# Designing a nanobody against a DUF3791 domain-containing protein

The target is a DUF3791 domain-containing protein from Bacteroidales.

Target sequence: METAVQQFIIFCLESYKTSKGISGAEAWKDFEQFDVIPYLTEGFEVLHTQGQEYIIADINDYIHHKQQIK

Starting nanobody, numbered sequentially along the chain: QVQLVESGGGLVQAGGSLRLACIASGRTSRIYAMAWFRQAPGKEREFVAAIKRIRSITYYGESVKGRFTISRDNAKNTVYLQMNRLKPEDTAVYFCAAKDGYRPGQEDESNYAFWGQGTQVTVSS

The two are predicted to dock like this:
């Protein structure tokens, strides 16, 4: 759990950072603000087999969804 | 390798309620999301609702938002569609669909690889 899931989360954070062209601090702020870490943890089994492009699109979709909910 | 079977369709008067079920079997561990689509005679298939496996996040078509509720029972690999305040224009064959990976557009039927045979819902005035 710790090694594989933690490595996946780090991969997602770095990929998200690069895709957005933002700093690591800003990427982490997004992940914290929208509870992305618990989302990726729950979704590890489904998401870790997806291509990077699709994982980033899913993260963006999730953040968008969180922004629509009060 | 995923089979979907719908149930719960039927005839109901306007203003009534109906609950559809879709049971998934086969290689269900890879299912990313399940959805309902509907097709009325002479019309194109229309997105109704979708639910993601992760966090059970839901999406609704504008014509059903507020009236229909999609939900999931992980223990039974079953997705439900609760349809309230039914109108004659909700009359259609309702199809269950599933996809095994993220693709942009939960409303895009081309992203769904697995489909049920459909169940008829008829709403009389």
């Amino acid at each position: 759990m710790e090694t594989a899931v933690q490595q996946f989360i780090i991969f997602c954070l770095e990929s998200y950072k690069t895709s957005k062209g933002i700093s690591g601090a800003e990427a982490w702020k997004d992940f914290e603000q929208f509870d992305v870490i618990p989302y990726l943890t729950e979704g590890f089994e489904v998401l870790h087999t997806q291509g990077q492009e699709y994982i980033i699109a899913d993260i963006n979709d999730y953040i968008h969804h969180k922004q629509q909910i009060k | 390798q995923v089979q979907l079977v719908e149930s719960g369709g039927g005839l109901v008067q306007a203003g009534g309620s109906l609950r559809l079920a879709c049971i998934a079997s086969g290689r269900t561990s890879r299912i990313y999301a399940m959805a309902w689509f509907r097709q009325a005679p002479g019309k194109e298939r229309e997105f109704v609702a979708a639910i993601k496996r992760i966090r059970s996040i839901t999406y609704y078509g504008e014509s059903v938002k507020g009236r229909f509720t999609i939900s999931r029972d992980n223990a039974k690999n079953t997705v439900y569609l609760q349809m309230n305040r039914l109108k004659p224009e909700d009359t259609a064959v309702y199809f269950c669909a599933a996809k095994d990976g993220y693709r942009p557009g939960q409303e895009d039927e081309s992203n769904y690889a697995f489909w049920g045979q459909g169940t008829q819902v008829t709403v009389s005035s």

All structures here are computed, and each mutation's effect on binding is a prediction rather than a measurement.

## CDR2 and the surface around target Tyr39

In silico, the nanobody mutation Arg53Tyr should lower affinity for the target. Arg53, in CDR2, packs against target Val46, whereas the mutant cannot be placed on the target with confidence. A rigid ring may fit here less well than arginine's flexible chain. The starting nanobody remains the working design, the best so far and the basis for each new mutant.

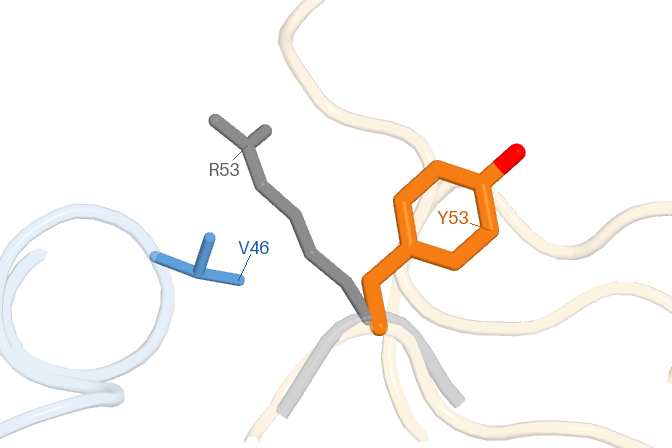
Arg53Tyr beside target Val46, with the old side chain in gray, the new one in orange and the target in blue. The close-ups each come from a single predicted structure, whose polar contacts are dashed; a bond that most other predictions lack is treated as absent in the text.

For Arg55His, the prediction is a decline from the working design. Arg55 lies against target Pro38, Tyr39 and Glu42, forms a salt bridge with Glu42 and hydrogen bonds to Tyr62. Histidine gives no reliable pose, perhaps because its short ring cannot adapt to these partners. Arginine stays.

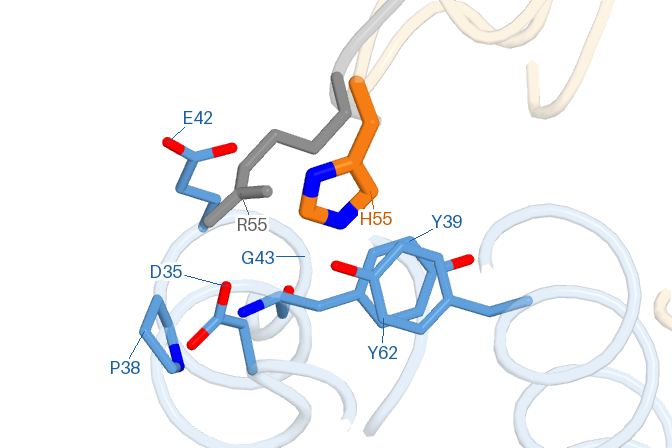
Arg55His, overlaid on the working design's pose, near target Pro38, Tyr39, Glu42 and Tyr62.

The Arg55Trp mutant, modelled with the target, is seemingly a weaker binder. Tryptophan offers a broad face in place of arginine's charged tip, but its complex is also uncertain. Position 55 may prefer a flexible polar chain to a ring of either size, and the mutation is dropped.

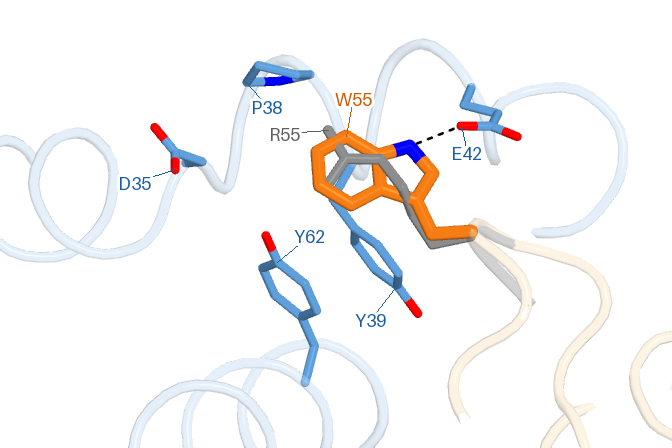
Arg55Trp near target Pro38, Tyr39, Glu42 and Tyr62.

## CDR3, its CDR2 partners and target Tyr54

Ile54Arg + Tyr102Ile should sharply lower affinity, according to the model. Nanobody Ile54 rests on target Tyr39, Gly43 and Leu47, while Tyr102, in CDR3, covers target Tyr54, Ala57, Asp58 and Asp61. No dependable complex emerges. Putting a charge on the largely nonpolar surface beneath Ile54 could be costly, but the two effects cannot be separated. Neither mutation is kept.

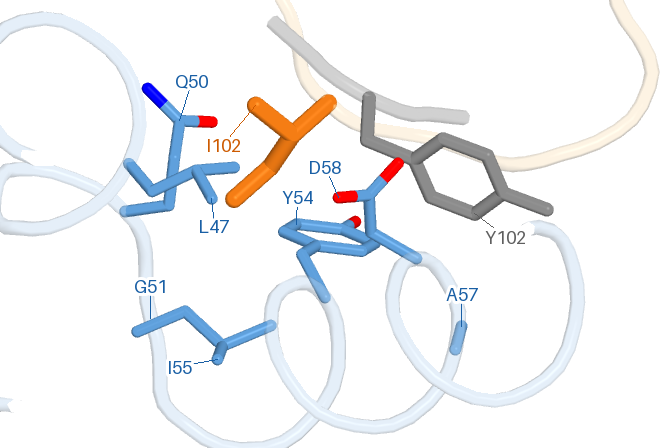
Tyr102Ile, superimposed on the working design's pose, near target Leu47, Gln50, Tyr54 and Asp58.

With Tyr102His + Arg103Glu, predicted affinity falls below that of the working design. Both original residues pack on target Tyr54, and the mutant has no well-defined pose. The smaller, more polar ring may pack less well, or glutamate may be unwelcome near the acidic helix bearing target Asp58. The pair is set aside.

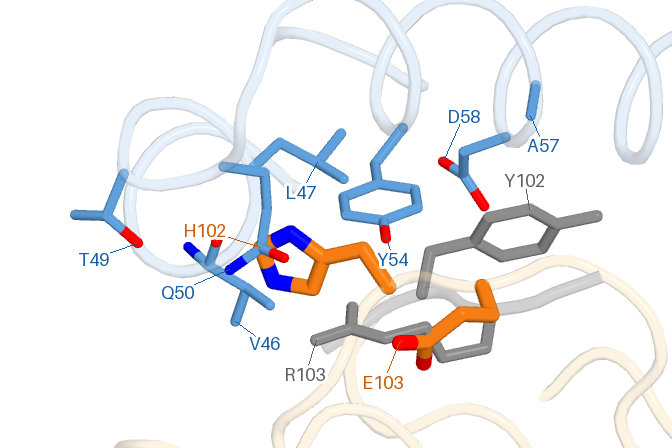
Tyr102His + Arg103Glu, overlaid on the working design's pose, near target Gln50, Tyr54 and Asp58.

Modelled in the complex, Arg55Gln + Ser56Gly + Tyr102Ile appears to bind more strongly, and it becomes the working design. The nanobody shifts on the target. Gln55 gives up arginine's salt bridge with target Glu42, but hydrogen bonds to Tyr39 and Asp58 and packs on Tyr39 and Tyr62. Ile102 settles against target Leu47, Gln50, Tyr54 and Ile55, a mostly hydrophobic patch suited to a branched aliphatic chain, and forms a backbone hydrogen bond to Gln50. Position 56 makes no lasting contact before or after.

Elsewhere, nanobody Ser29 meets target Glu45, and Asp100 gains a backbone hydrogen bond to target Gln50. Nanobody Lys52 loses its bonds to target Tyr39 and Asp58, and Arg53 leaves target Val46. No single mutation can take the credit, although the result shows that Ile102 can be accommodated when its partners differ from those tried earlier.

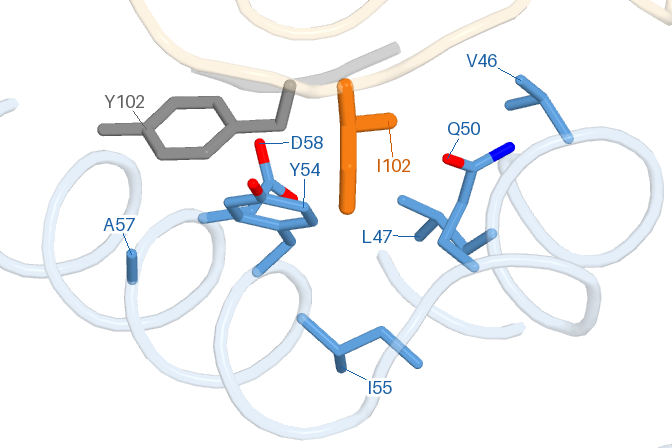
Tyr102Ile among target Leu47, Gln50, Tyr54, Ile55 and Asp58.

## CDR3 and the target's Gln50 loop

In silico, Asp100Asn + Gly101Arg should raise affinity. Asn100 keeps the backbone hydrogen bond to target Gln50, which Arg101, like the glycine before it, only grazes. Nanobody Tyr32 now packs on target Leu47, and Ile102 on target Asp58. Removing a negative charge and adding a positive one may suit this acidic surface, though no new salt bridge appears. Both mutations are carried forward.

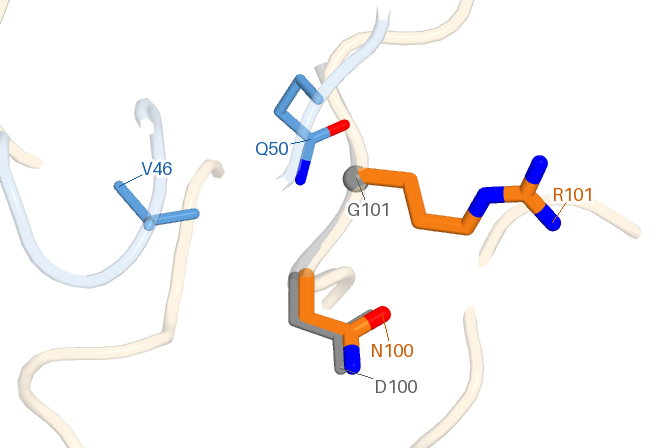
Asp100Asn + Gly101Arg beside target Val46 and Gln50.

For Gly105Asn, the prediction is an improvement over the working design. Neither residue at this CDR3 position makes a persistent contact with the target, so the contacts do not explain the gain. Asn105 is retained.

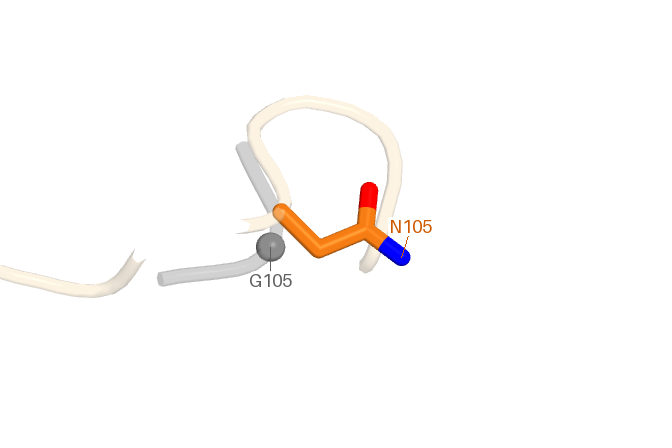
Gly105Asn, with no target residue close enough to be drawn.

## CDR1, CDR2 and the helices bearing target Leu47 and Asp58

The Tyr32Lys + Ile54Ser + Arg101Tyr mutant is modelled as a much weaker binder. Tyr32, in CDR1, packs on target Leu47 and Asp58 and hydrogen bonds to Asp58. Nanobody Ile54 lies on target Tyr39 and Glu42, while Arg101 only brushes target Gln50. The mutant cannot be positioned reliably. Losing the ring at 32 and the nonpolar bulk at 54 is a plausible cause, but neither is tested alone. All three mutations are discarded.

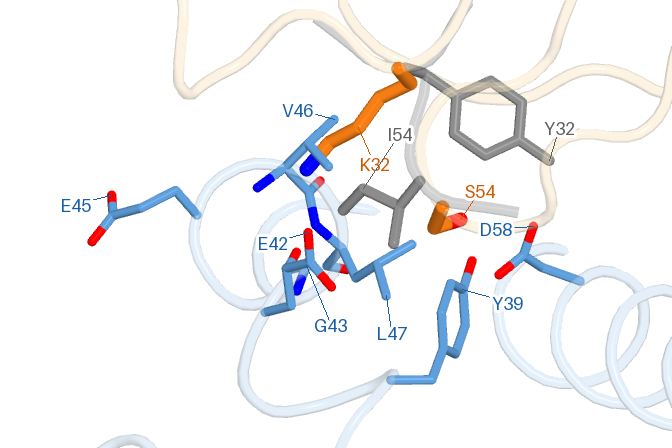
Tyr32Lys + Ile54Ser, superimposed on the working design's pose, near target Tyr39, Glu42, Leu47 and Asp58.

Gln55His is expected to lower affinity greatly. Histidine still hydrogen bonds to target Tyr39 and Asp58 and packs on Tyr39 and Tyr62. However, it lacks glutamine's hydrogen bond to the backbone of target Asp58, as well as a backbone hydrogen bond to target His65. Farther off, nanobody Tyr32 and Ile102 lose contact with target Leu47, and Ile102 with target Ile55. A ring at 55 thus seems to unsettle packing well beyond its own site. Glutamine stays.

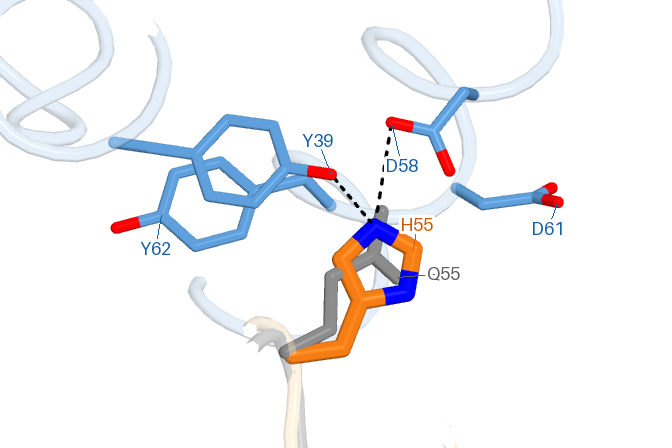
Gln55His among target Tyr39, Asp58, Asp61 and Tyr62.

With Arg30Ile + Glu107Asp, predicted affinity rises above that of the working design. Arg30, in CDR1, skims target Glu45 and Val46, and Ile30 skims only Val46. Position 107, in CDR3, has no stable contact in either form. These slight contacts offer no clear explanation, but both mutations join the working design.

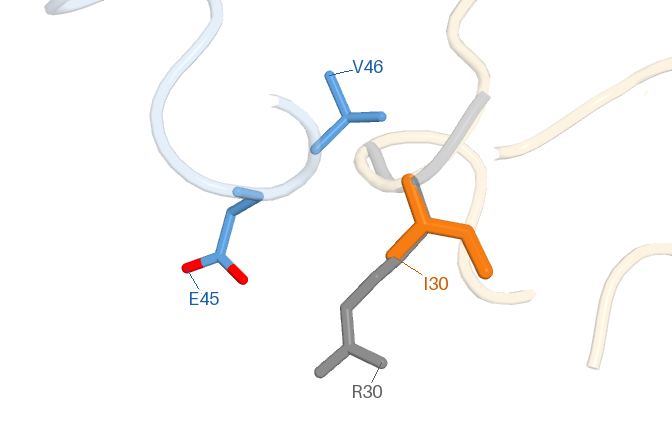
Arg30Ile beside target Glu45 and Val46.

## The rim of the interface

Modelled with the target, the Arg103Gly mutant seems to bind more weakly. Arg103 packs on target Tyr54, and glycine, having no side chain, loses that contact. Arginine's long chain and flat tip probably make a useful cover for the aromatic ring. Arg103 remains.

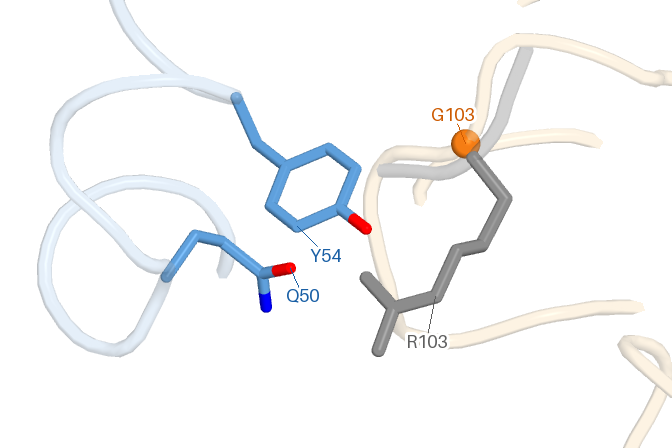
Arg103Gly near target Gln50 and Tyr54.

In silico, Gln55Arg + Asn100Trp should lower affinity substantially. The mutations replace Gln55, with its hydrogen bonds to target Tyr39 and Asp58, and Asn100, with its backbone bond to target Gln50. No trustworthy pose results. The original arginine may no longer fit now that the nanobody has shifted, or tryptophan may crowd the Gln50 loop. Neither is adopted.

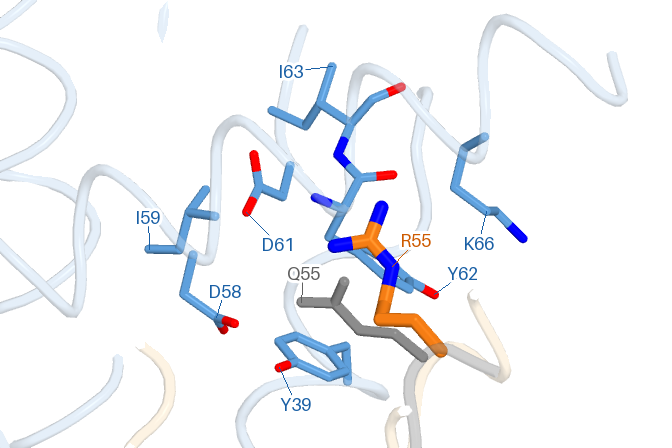
Gln55Arg, overlaid on the working design's pose, near target Tyr39, Asp58, Asp61 and Tyr62.

For Ile57Leu, the prediction is a decline from the working design. Both isomers pack on target His65 from this CDR2 position, so the contacts leave the difference unexplained. Isoleucine's branching nearer the backbone may matter, and it is kept.

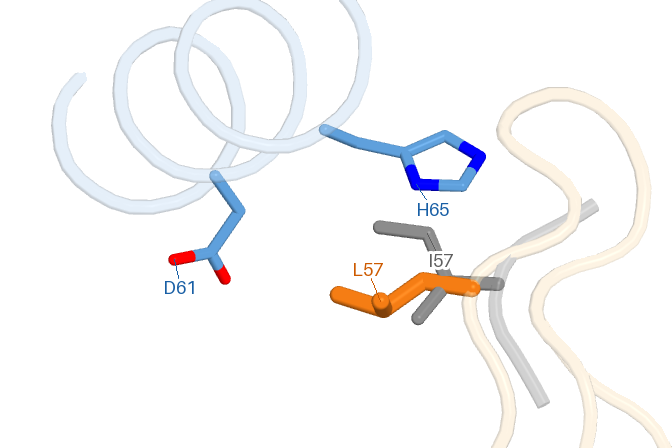
Ile57Leu beside target Asp61 and His65.

The Ser29Leu + Asn100Tyr + Arg101Thr mutant appears in the model to be a far weaker binder. Locally, little changes: Leu29 still packs on target Glu45, Tyr100 keeps the backbone bond to target Gln50, and Thr101 grazes Gln50. Yet nanobody Tyr32 loses target Leu47 and Ile102 loses target Asp58, the very contacts that arrived with Asn100 and Arg101. Nanobody Lys52 regains its salt bridge with target Asp58, apparently without making up the loss. The working design is unchanged.

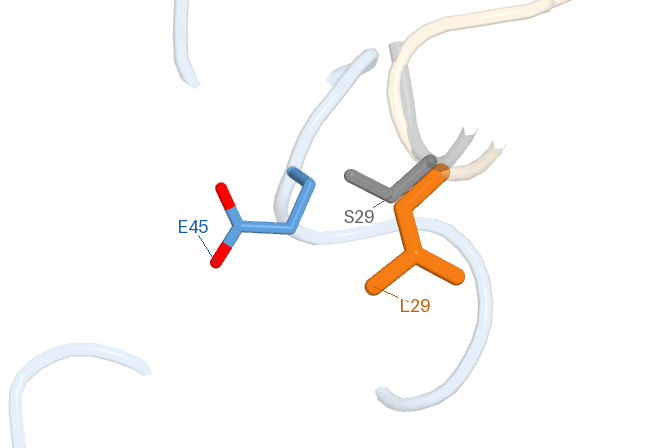
Ser29Leu beside target Glu45.

## Packing on target Tyr39 and Leu47

Tyr32Leu + Ile54Tyr is expected to weaken binding severely. Leucine cannot supply Tyr32's side-chain hydrogen bond to target Asp58, and tyrosine may be too large for Ile54's place against target Tyr39 and Glu42. With no credible pose, either explanation remains open. Both original residues stay.

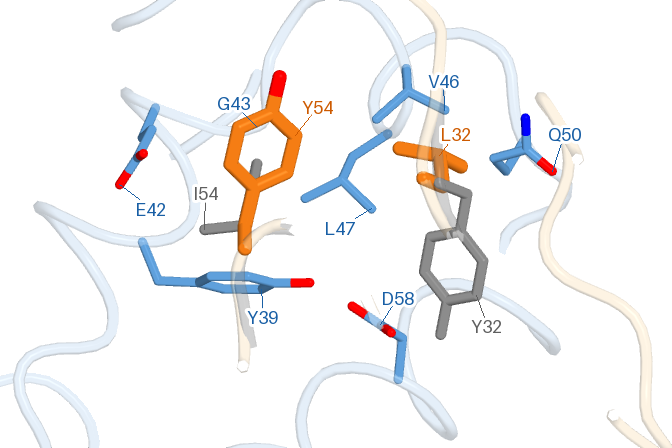
Tyr32Leu + Ile54Tyr, superimposed on the working design's pose, near target Tyr39, Glu42, Leu47 and Asp58.

With Ile54Val + Gln55Gly + Arg103Glu, predicted affinity falls far below that of the working design. Val54 keeps its packing on target Tyr39 and Glu42 and adds Gly43. Gly55, however, loses glutamine's hydrogen bonds and scarcely reaches target Tyr39, while Glu103 only brushes target Tyr54. Nanobody Lys52, Ile57 and Tyr59 gain contacts with target Asp58, Tyr62 and Asp61, respectively. The losses at 55 and 103 probably outweigh these gains, and the mutant is dropped.

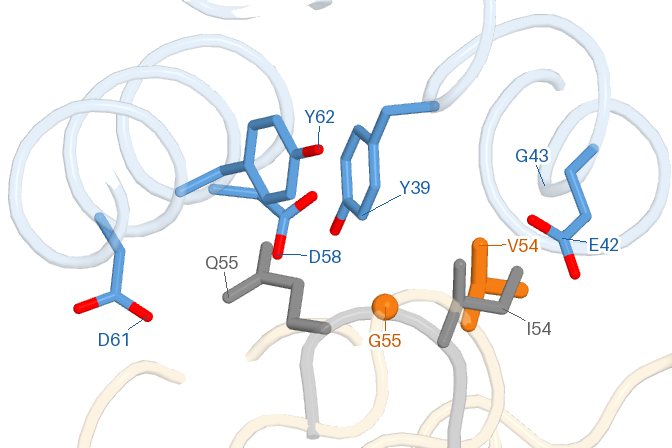
Ile54Val + Gln55Gly near target Tyr39, Glu42, Gly43, Asp58 and Tyr62.

The Ile54Val + Ile102Val mutant, modelled with the target, is seemingly a much weaker binder. Each side chain is shorter by one carbon. Val54 keeps the same target partners, and Val102 retains its contacts with target Gln50, Tyr54 and Asp58, but no longer reaches Leu47 or Ile55. Nanobody Tyr32 also leaves target Leu47, while Lys52 again pairs with target Asp58. An underfilled hydrophobic patch is the likeliest cause, though Val54 may contribute. Both isoleucines are kept.

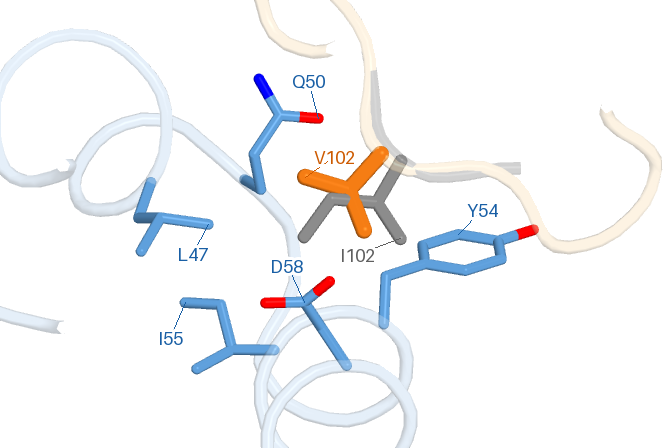
Ile102Val among target Leu47, Gln50, Tyr54, Ile55 and Asp58.

## What the predictions favor

The best design carries Arg30Ile + Arg55Gln + Ser56Gly + Asp100Asn + Gly101Arg + Tyr102Ile + Gly105Asn + Glu107Asp. It is predicted to bind far better than the starting nanobody, and its interface is modelled with confidence.

Final nanobody sequence: QVQLVESGGGLVQAGGSLRLACIASGRTSIIYAMAWFRQAPGKEREFVAAIKRIQGITYYGESVKGRFTISRDNAKNTVYLQMNRLKPEDTAVYFCAAKNRIRPNQDDESNYAFWGQGTQVTVSS

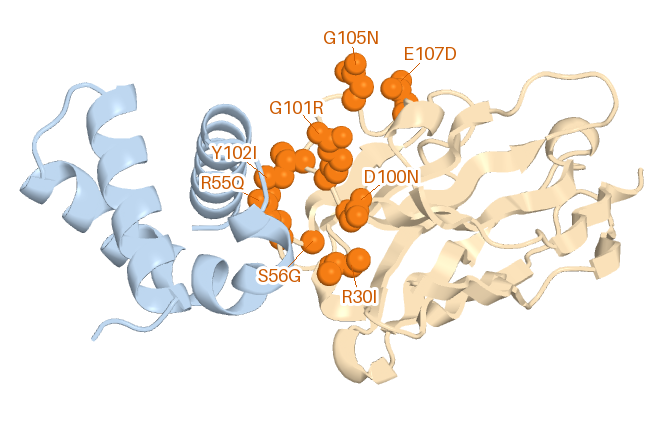
The whole final complex, with the target in pale blue, the nanobody in pale orange and side chains that differ from the start as orange spheres.

The predictions favor an interface built around nanobody positions 55 and 102. Position 55 suits glutamine, whose flexible, neutral amide can hydrogen bond to target Tyr39 and Asp58. Position 102 suits an aliphatic chain long enough to reach target Leu47 and Ile55, with its backbone bonded to Gln50. Nanobody Tyr32 supports both sites by packing on target Leu47 and hydrogen bonding to Asp58, and Ile54 covers target Tyr39 and Glu42. Every mutant altering position 32 or 54 is predicted to be much weaker, although neither is changed alone.

At the rim, the models favor nanobody Arg103 against target Tyr54, Ile57 against target His65, and the Asn100 and Arg101 pair beside target Gln50. Nanobody Arg27 and Lys52 form salt bridges with target Glu45 and Asp61, respectively, and Ser29 packs on Glu45, though none of these is tested on its own.

The predictions argue against rings at position 55, against removing the side chain at 103 and, less directly, against large aromatics at 100 or trimming 102. Extra salt bridges are no guarantee either: the one between nanobody Lys52 and target Asp58 returns in several mutants with much lower predicted affinity. Close packing around target Leu47, together with the Gln55 hydrogen bonds, appears to matter more.